The target is the bacterial divalent-cation tolerance protein CutA.

Target sequence: MNFLEVQTTFSSREEAEKVCKALIEERLAACVNLYDTRSMYWWKGMIEEEGEVIAVFKTSEDKYDALSIKLKELHSYEIPMIVAVPIVKGSREYLSWLEESLEQGV

Starting antibody Fv, with heavy and light chains each numbered sequentially: VH: EVHLQQSGPELVKPGASVKMSCKTSGYDFKYGGIHWMKQSHGKSLEWIGGIQLSLGQTTYNQKFKVRATLTVGRSSSTAYMDLRSLTSEDSAVYYCVRMRNHQGKVEQVWGAGTTVTVSS VL: DIVLTQSPGSLTVSLGQRATISCRASESIGDTPNSFLHWYQQKPGQSPKLLIYRASRLAFGIPARFNGSGSGTDFALTINPVEADDVATYFCQQDSETLDTFGGGTKLEIK

Here is the predicted structure of the unmutated complex.
Amino acid sequence: MNFLEVQTTFSSREEAEKVCKALIEERLAACVNLYDTRSMYWWKGMIEEEGEVIAVFKTSEDKYDALSIKLKELHSYEIPMIVAVPIVKGSREYLSWLEESLEQGV
Amino acid sequence: EVHLQQSGPELVKPGASVKMSCKTSGYDFKYGGIHWMKQSHGKSLEWIGGIQLSLGQTTYNQKFKVRATLTVGRSSSTAYMDLRSLTSEDSAVYYCVRMRNHQGKVEQVWGAGTTVTVSS
Amino acid sequence: DIVLTQSPGSLTVSLGQRATISCRASESIGDTPNSFLHWYQQKPGQSPKLLIYRASRLAFGIPARFNGSGSGTDFALTINPVEADDVATYFCQQDSETLDTFGGGTKLEIK
């Protein structure tokens, strides 16, 4: 089983908490970490700055497409950043917990 | 709720300068930008320039760069535009706009406009 | 500079009919999802109001009878059905580069 960290950013903590909770409830991610961040990018000849919340989901490769689709549906951005990086190593007990958390309980 | 309150109308003579204000409320002033638009009577809009609220970085339409100066008063949450050397062609309504375009999301809040009349 | 050419300059329609306004760009301003073409409504005595962004997306609170389409250099705003409240001037705008430019406007009237 291959595991991923999937990342996105939200314009507010309120949005981040609401969307991330929905994704956890659907078992599309085992865990999400939320961080306040400052984003910078070019627009109209200026470097724009925004306060955002970055969400880092822990999930599996086989959940990525469903997670990405649902995230696009719920996200307030029209072209949200949704990028994944592989978890190349993790502790055995943690990866077992991650896999179990993606399965629905009894 | 984001709100932009613009200063009242101006009646001035050719060659004068005007400084108009755009007071913002309902959001954290340290992020985003304020843009200024000109609309002459019966004509379309022209973008004058924009100012970043956190650091005061500016960008201008070259047509207006020599005569327009954009500034920000951070403690008062107010953006300003100073127009110099006015002619009758500068008679227009001037709008401030809170514009955001990030990751495909476009949000705009418009002020009601400041009417400038240059009498000759 | 990117020049936007709107047609027609004015348009008169009956209530309940379809109105179509075109906007042609002098060079490509992107394709979906990255189209940089927006539509505004301006009623007399009011500031412009964003109707459509990124060629086809409805702005907040805009009724679905407004529809935007097109990509590259050719774009259209369609109002169907036209209601009395739609009497206004409509502008297209591009922001694909540092310099924003606007179309010349189309005045919609009801007969």

Every structure and binding effect described here comes from prediction rather than measurement.

## Lysine at heavy 104

Suppose we introduce heavy G104K, in CDR-H3. What happens to binding? It is predicted to decrease. Neither the starting design nor the mutant settles into a reliable pose, so contacts cannot explain why. The starting design remains the incumbent, the best so far.

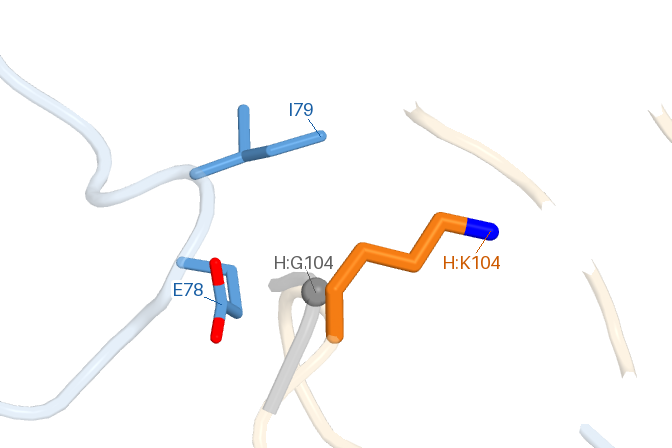
Heavy G104K is shown with target Glu78 and Ile79, the old side chain in gray, the new one in orange and target residues in blue. These views use one predicted model apiece and draw its polar contacts as dashes; the text goes by what most predictions agree on, which may be fewer bonds.

## Heavy 104 and light 57

Would heavy G104N with light R57E, in CDR-L2, be a gain or a loss? A predicted loss. The antibody's placement is still uncertain, and neither replacement can be blamed separately. Both are dropped.

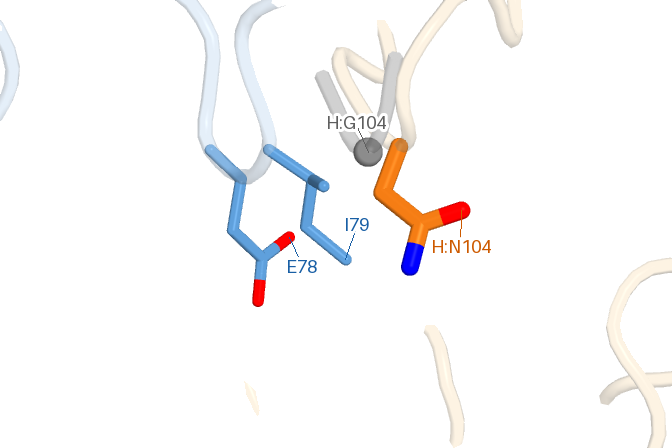
Heavy G104N is shown with target Glu78 and Ile79.

## Aspartate at heavy 31

Does heavy Y31D, in CDR-H1, reduce affinity? No, predicted affinity increases, and a confident pose appears. Heavy Asp31 forms a salt bridge with target Arg38, rests against target Glu50 and hydrogen-bonds to the backbone of target Gly51. A short carboxylate can pair with arginine's positive charge as tyrosine cannot, which plausibly anchors the loop. This mutant becomes the incumbent.

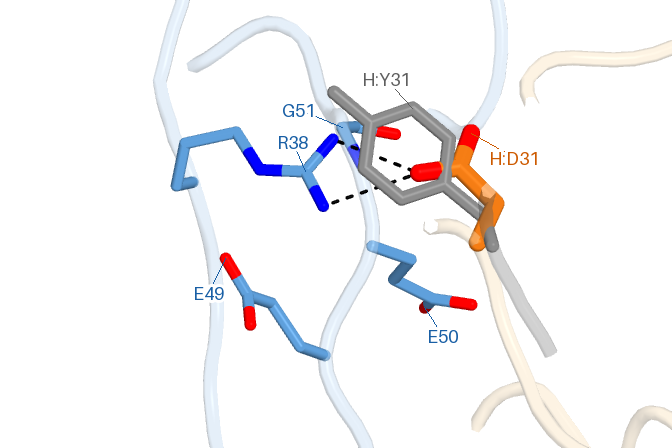
Heavy Y31D is shown with target Arg38, Glu49, Glu50 and Gly51.

## Leucine at light 57

If we make light R57L, how does binding respond? Computed binding stays put. Light Arg57 both packs against target Glu78 and forms a salt bridge with it, whereas leucine keeps only the packing. Heavy Lys105 also loses touch with target Tyr77. The charge pair seems to be worth little, as is common when water competes for both partners. The incumbent stays.

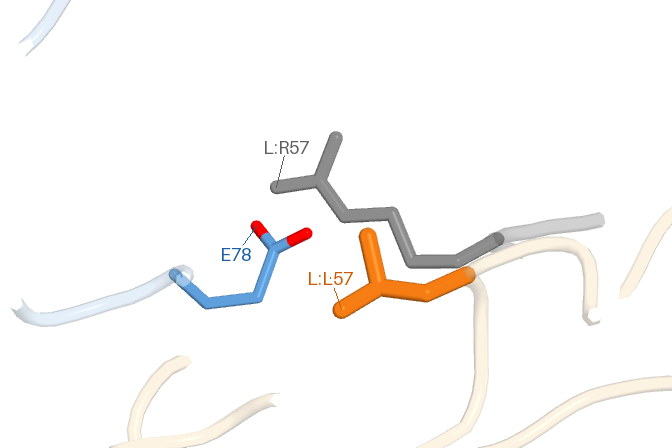
Light R57L is shown with target Glu78.

## Arginine at heavy 32

Is heavy G32R, in CDR-H1, a gain or a loss? A large predicted gain. Glycine offers only a backbone-to-backbone hydrogen bond with target Glu49. Arginine keeps that bond, adds one to target Tyr41 and lies against target Glu48 and Glu50.

Elsewhere, heavy Arg100 gains packing and a hydrogen bond with target Tyr77, while heavy His102 leaves target Glu50 and heavy Lys105 leaves target Ser76. A side chain here probably helps by covering strand surface that glycine leaves bare. The replacement is carried forward.

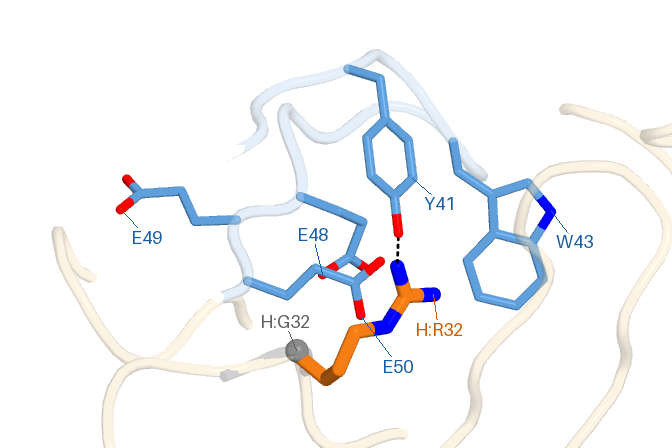
Heavy G32R is shown with target Tyr41, Glu48, Glu49 and Glu50.

## Heavy 33 and light 57

Does combining heavy G33S with light R57L lower affinity? No, modelled affinity rises. Heavy Ser33, in CDR-H1, retains glycine's backbone hydrogen bond to target Glu48 and adds a second through its hydroxyl. Light Leu57 again gives up the salt bridge to target Glu78 but keeps the packing.

In CDR-H2, heavy Gln52 now bonds to the backbone of target Ile47, and heavy Ser54 meets target Glu49. Meanwhile heavy Lys30 approaches the similarly charged target Arg38, and light Arg54 slips off target Ile79. Since light R57L alone was neutral on an earlier incumbent, the serine is the likelier cause. Both replacements enter the incumbent.

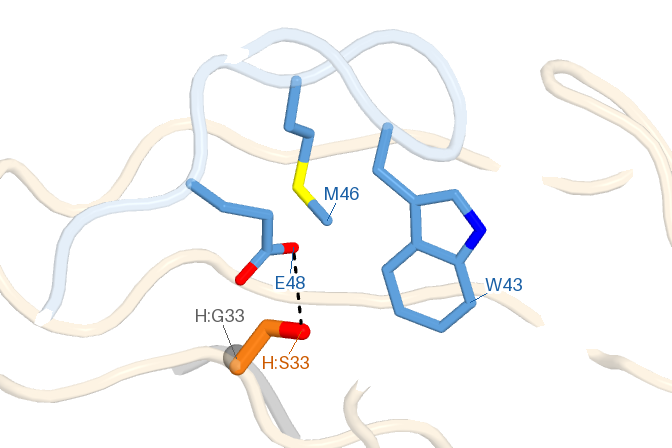
Heavy G33S is shown with target Trp43, Met46 and Glu48.

## Methionine at light 57

Now take light L57M. What becomes of binding? The prediction is essentially unchanged. Methionine leans on target Glu78 as leucine does, suggesting that this contact is undemanding about shape. Leucine stays.

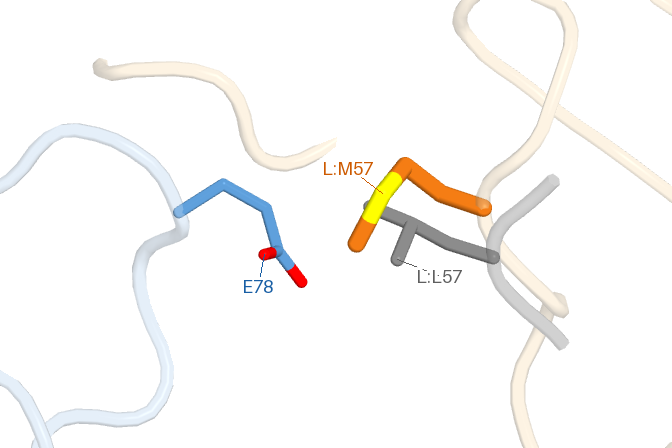
Light L57M is shown with target Glu78.

## Light 97 and 98

Would light E97Y with light T98N, both in CDR-L3, help or hurt? Neither, by prediction. Light Glu97 only grazes target Trp43, Lys44 and Gly45, and tyrosine finds no lasting contact. Light Asn98 packs against target Lys44, where threonine had no stable partner, but light Ser96 loses its backbone hydrogen bond to that lysine. These changes may cancel, or may all be minor. Neither replacement is kept.

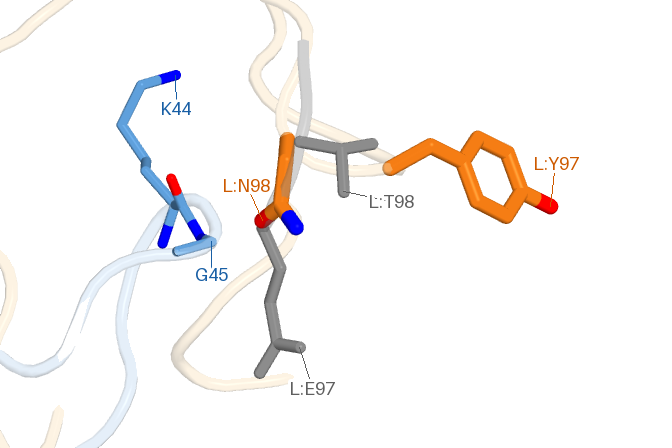
Light E97Y and T98N are shown with target Lys44 and Gly45.

## Leucine at heavy 32

Does heavy R32L weaken affinity? No, computed affinity holds steady. In the current incumbent, heavy Arg32 forms a salt bridge with target Glu50. Leucine loses it, yet preserves the packing on Glu50 and the backbone bond to target Glu49. The close approach of heavy Lys30 to target Arg38 also disappears, which may offset some cost. Arginine's advantage over glycine thus seems to come more from bulk than from charge. Arginine is retained.

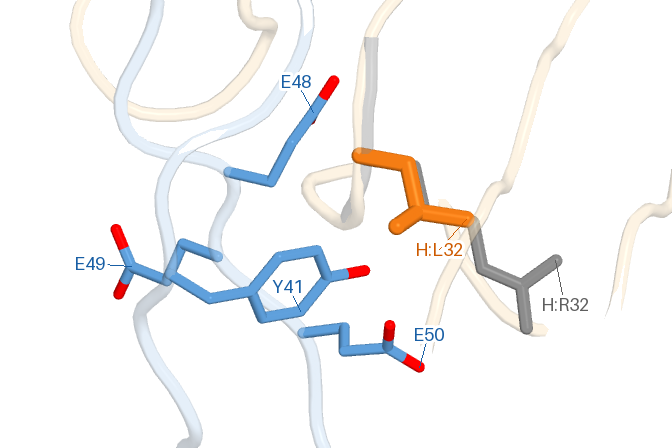
Heavy R32L is shown with target Tyr41, Glu48, Glu49 and Glu50.

## Phenylalanine at heavy 52

Suppose we introduce heavy Q52F, in CDR-H2. What happens to binding? It is expected to decrease. Glutamine packs against target Met46 and hydrogen-bonds to the backbone of target Ile47. Phenylalanine touches Met46 and also target Glu48, but its ring cannot make that bond. The extra packing apparently fails to repay the loss of a polar partner for the strand's backbone. Glutamine stays.

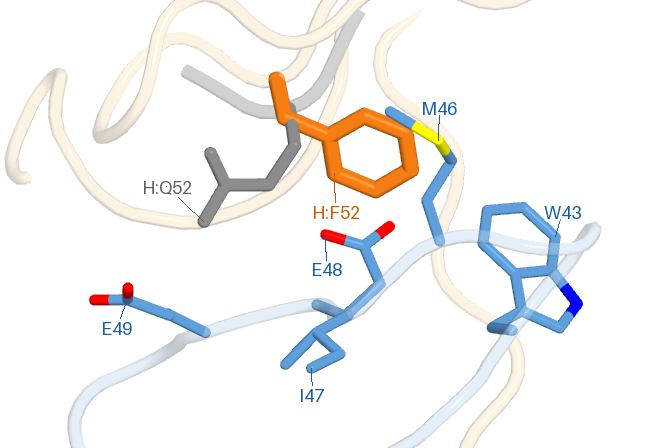
Heavy Q52F is shown with target Met46, Ile47 and Glu48.

## Alanine at heavy 33

Is heavy S33A a gain or a loss? A predicted loss. Removing the hydroxyl removes the side-chain hydrogen bond to target Glu48, although the backbone bond survives. Two contacts that arrived with serine also go: heavy Gln52 with target Ile47, and heavy Ser54 packing on target Glu49. This suggests that the hydroxyl both holds Glu48 and helps seat CDR-H2. The incumbent keeps serine.

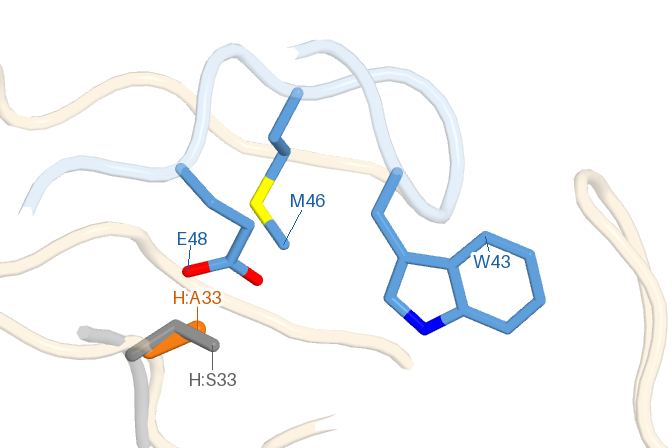
Heavy S33A is shown with target Trp43, Met46 and Glu48.

## Alanine at heavy 54

Does heavy S54A, in CDR-H2, reduce affinity? No, modelled affinity is about the same. Alanine gives up serine's hydrogen bond to target Glu49 while still resting against that residue. The same chemical change was costly at heavy 33, so bonds between serine and glutamate evidently differ in value from site to site. The incumbent stands.

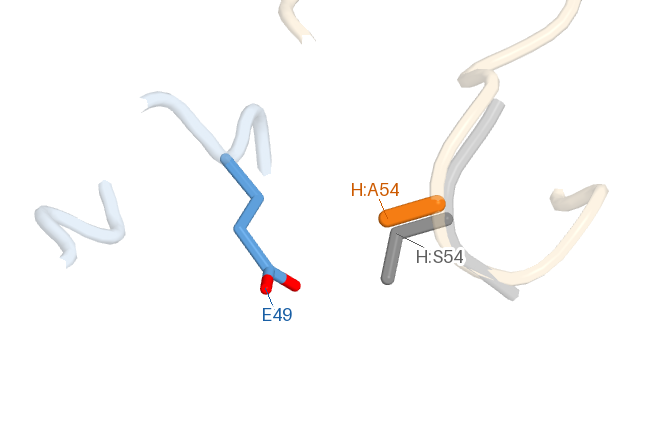
Heavy S54A is shown with target Glu49.

## Arginine at heavy 104

If we make heavy G104R, how does binding respond? Predicted binding falls sharply. Glycine only brushes target Glu78 and Ile79, while arginine presses against both without forming a salt bridge. Neighboring heavy Gln103 gains a hydrogen bond to the backbone of Ile79, but loses its packing on target Pro80 and its bond to the backbone of target Met81.

A side chain here probably displaces CDR-H3 or disfavors a bend that glycine allows. That would also fit the earlier lysine and asparagine mutants, although their poses were uncertain and asparagine was not tested alone. Glycine stays.

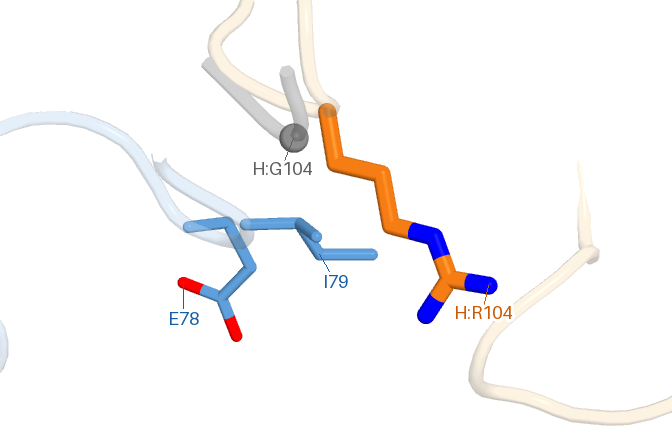
Heavy G104R is shown with target Glu78 and Ile79.

## Heavy 35 and 57

Would heavy H35L with heavy Q57L be a gain or a loss? A computed loss. In CDR-H1, heavy Leu35 packs on target Trp43 and Lys44 as histidine does. In CDR-H2, heavy Leu57 merely touches target Ile47, giving up glutamine's hydrogen bond to that backbone and its packing on target Met46.

Heavy Ser33 picks up Met46 and heavy Lys30 moves away from target Arg38, but heavy Arg32 loses its backbone bond to target Glu49, and heavy Ser54 its packing there. A looser hold on the strand may explain the result, though the two replacements cannot be separated. Both are dropped.

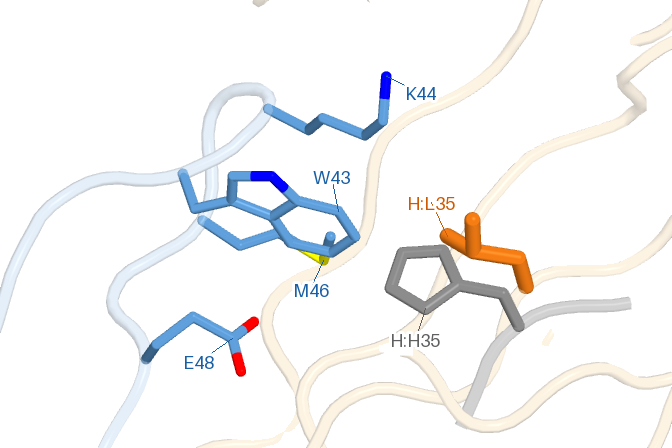
Heavy H35L is shown with target Trp43, Lys44, Met46 and Glu48.

## Heavy 51 and light 54

Does heavy I51Y with light R54I lower affinity? Yes, predicted affinity drops steeply. Heavy 51, in CDR-H2, scarcely reaches target Met46 as either residue. Light Arg54, in CDR-L2, skims target Glu78 and Ile79, and isoleucine makes no persistent contact.

The larger changes lie elsewhere. Heavy Gln52 and Ser54 gain bonds to the backbone of target Glu49, while heavy Asp31 loses its salt bridge to target Arg38 and its packing on target Glu50. The damage seems indirect, perhaps through shifted loops, and cannot be assigned to either replacement. The incumbent remains.

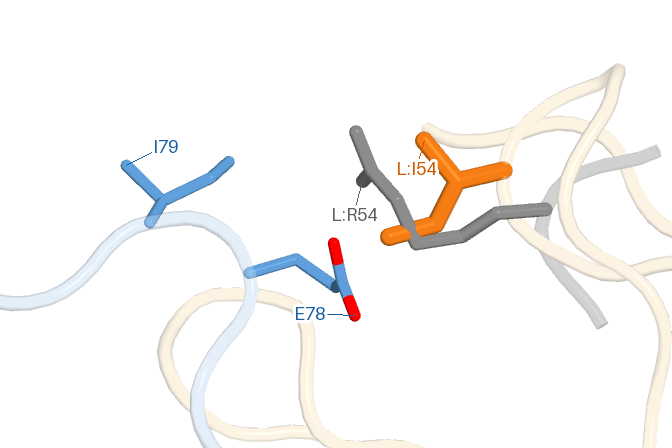
Light R54I is shown with target Glu78 and Ile79.

## Leucine at heavy 105

Suppose we introduce heavy K105L, in CDR-H3. What happens to binding? It is predicted to stay level. Both side chains lie against target Tyr77, suggesting that lysine's hydrocarbon stem matters more than its charge. Heavy Arg100 gains a hydrogen bond to target Ser11, with no evident net benefit. Lysine is kept.

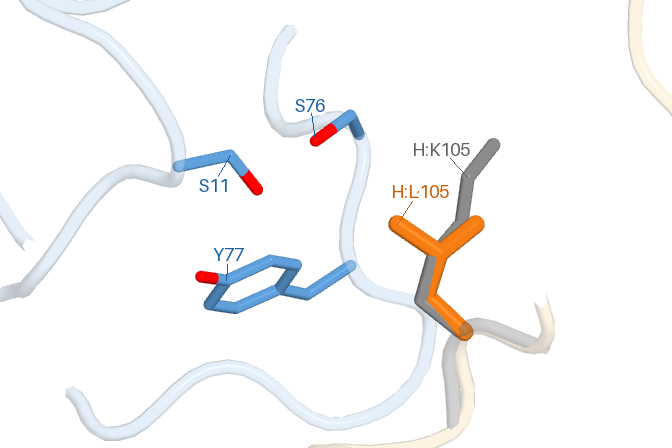
Heavy K105L is shown with target Ser11, Ser76 and Tyr77.

## What CutA asks of a binder

The best design carries heavy Y31D, G32R and G33S with light R57L. It has a confident modelled interface and is predicted to bind far better than the start.

Its sequence is: VH: EVHLQQSGPELVKPGASVKMSCKTSGYDFKDRSIHWMKQSHGKSLEWIGGIQLSLGQTTYNQKFKVRATLTVGRSSSTAYMDLRSLTSEDSAVYYCVRMRNHQGKVEQVWGAGTTVTVSS VL: DIVLTQSPGSLTVSLGQRATISCRASESIGDTPNSFLHWYQQKPGQSPKLLIYRASLLAFGIPARFNGSGSGTDFALTINPVEADDVATYFCQQDSETLDTFGGGTKLEIK

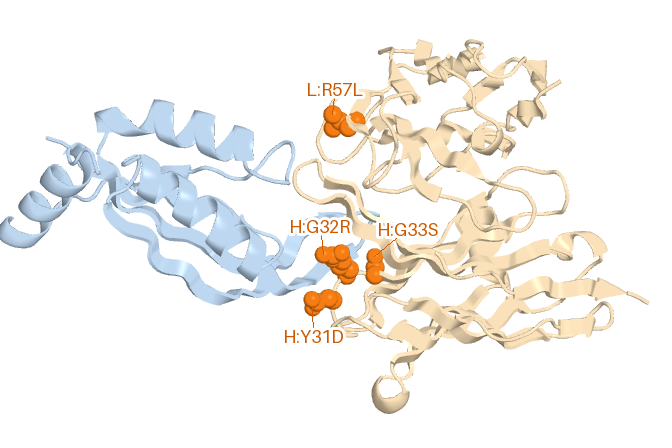
The final complex is shown with the target in pale blue, the binder in pale orange and side chains that differ from the start as orange spheres.

The predictions favor a binder that follows the target's strand from Met46 to Gly51 with hydrogen bonds, many of them to backbone. They favor aspartate at heavy 31 for target Arg38, a substantial side chain such as arginine or leucine at heavy 32 against target Glu50, and serine at heavy 33 for target Glu48. Glutamine suits heavy 52, and possibly heavy 57, opposite the backbone of target Ile47.

In the model, CDR-H3 supplies a second hold. Heavy Arg100 pairs with target Glu50 and Glu52, heavy His102 packs on target Tyr41 and Tyr77, and heavy Gln103 follows the target loop from Tyr77 to Met81. Heavy Met99 and Asn101 cover target Trp43, and light Asp100 pairs with target Lys44. None of these binder residues was varied, so their individual worth is unknown.

The predictions tolerate nonpolar substitutes at heavy 54, heavy 105 and light 57, where packing seems sufficient. They disfavor replacing heavy Gly104, trading the hydrogen bonds of heavy Ser33 or Gln52 for nonpolar contact, and changes that pull heavy Asp31 away from target Arg38.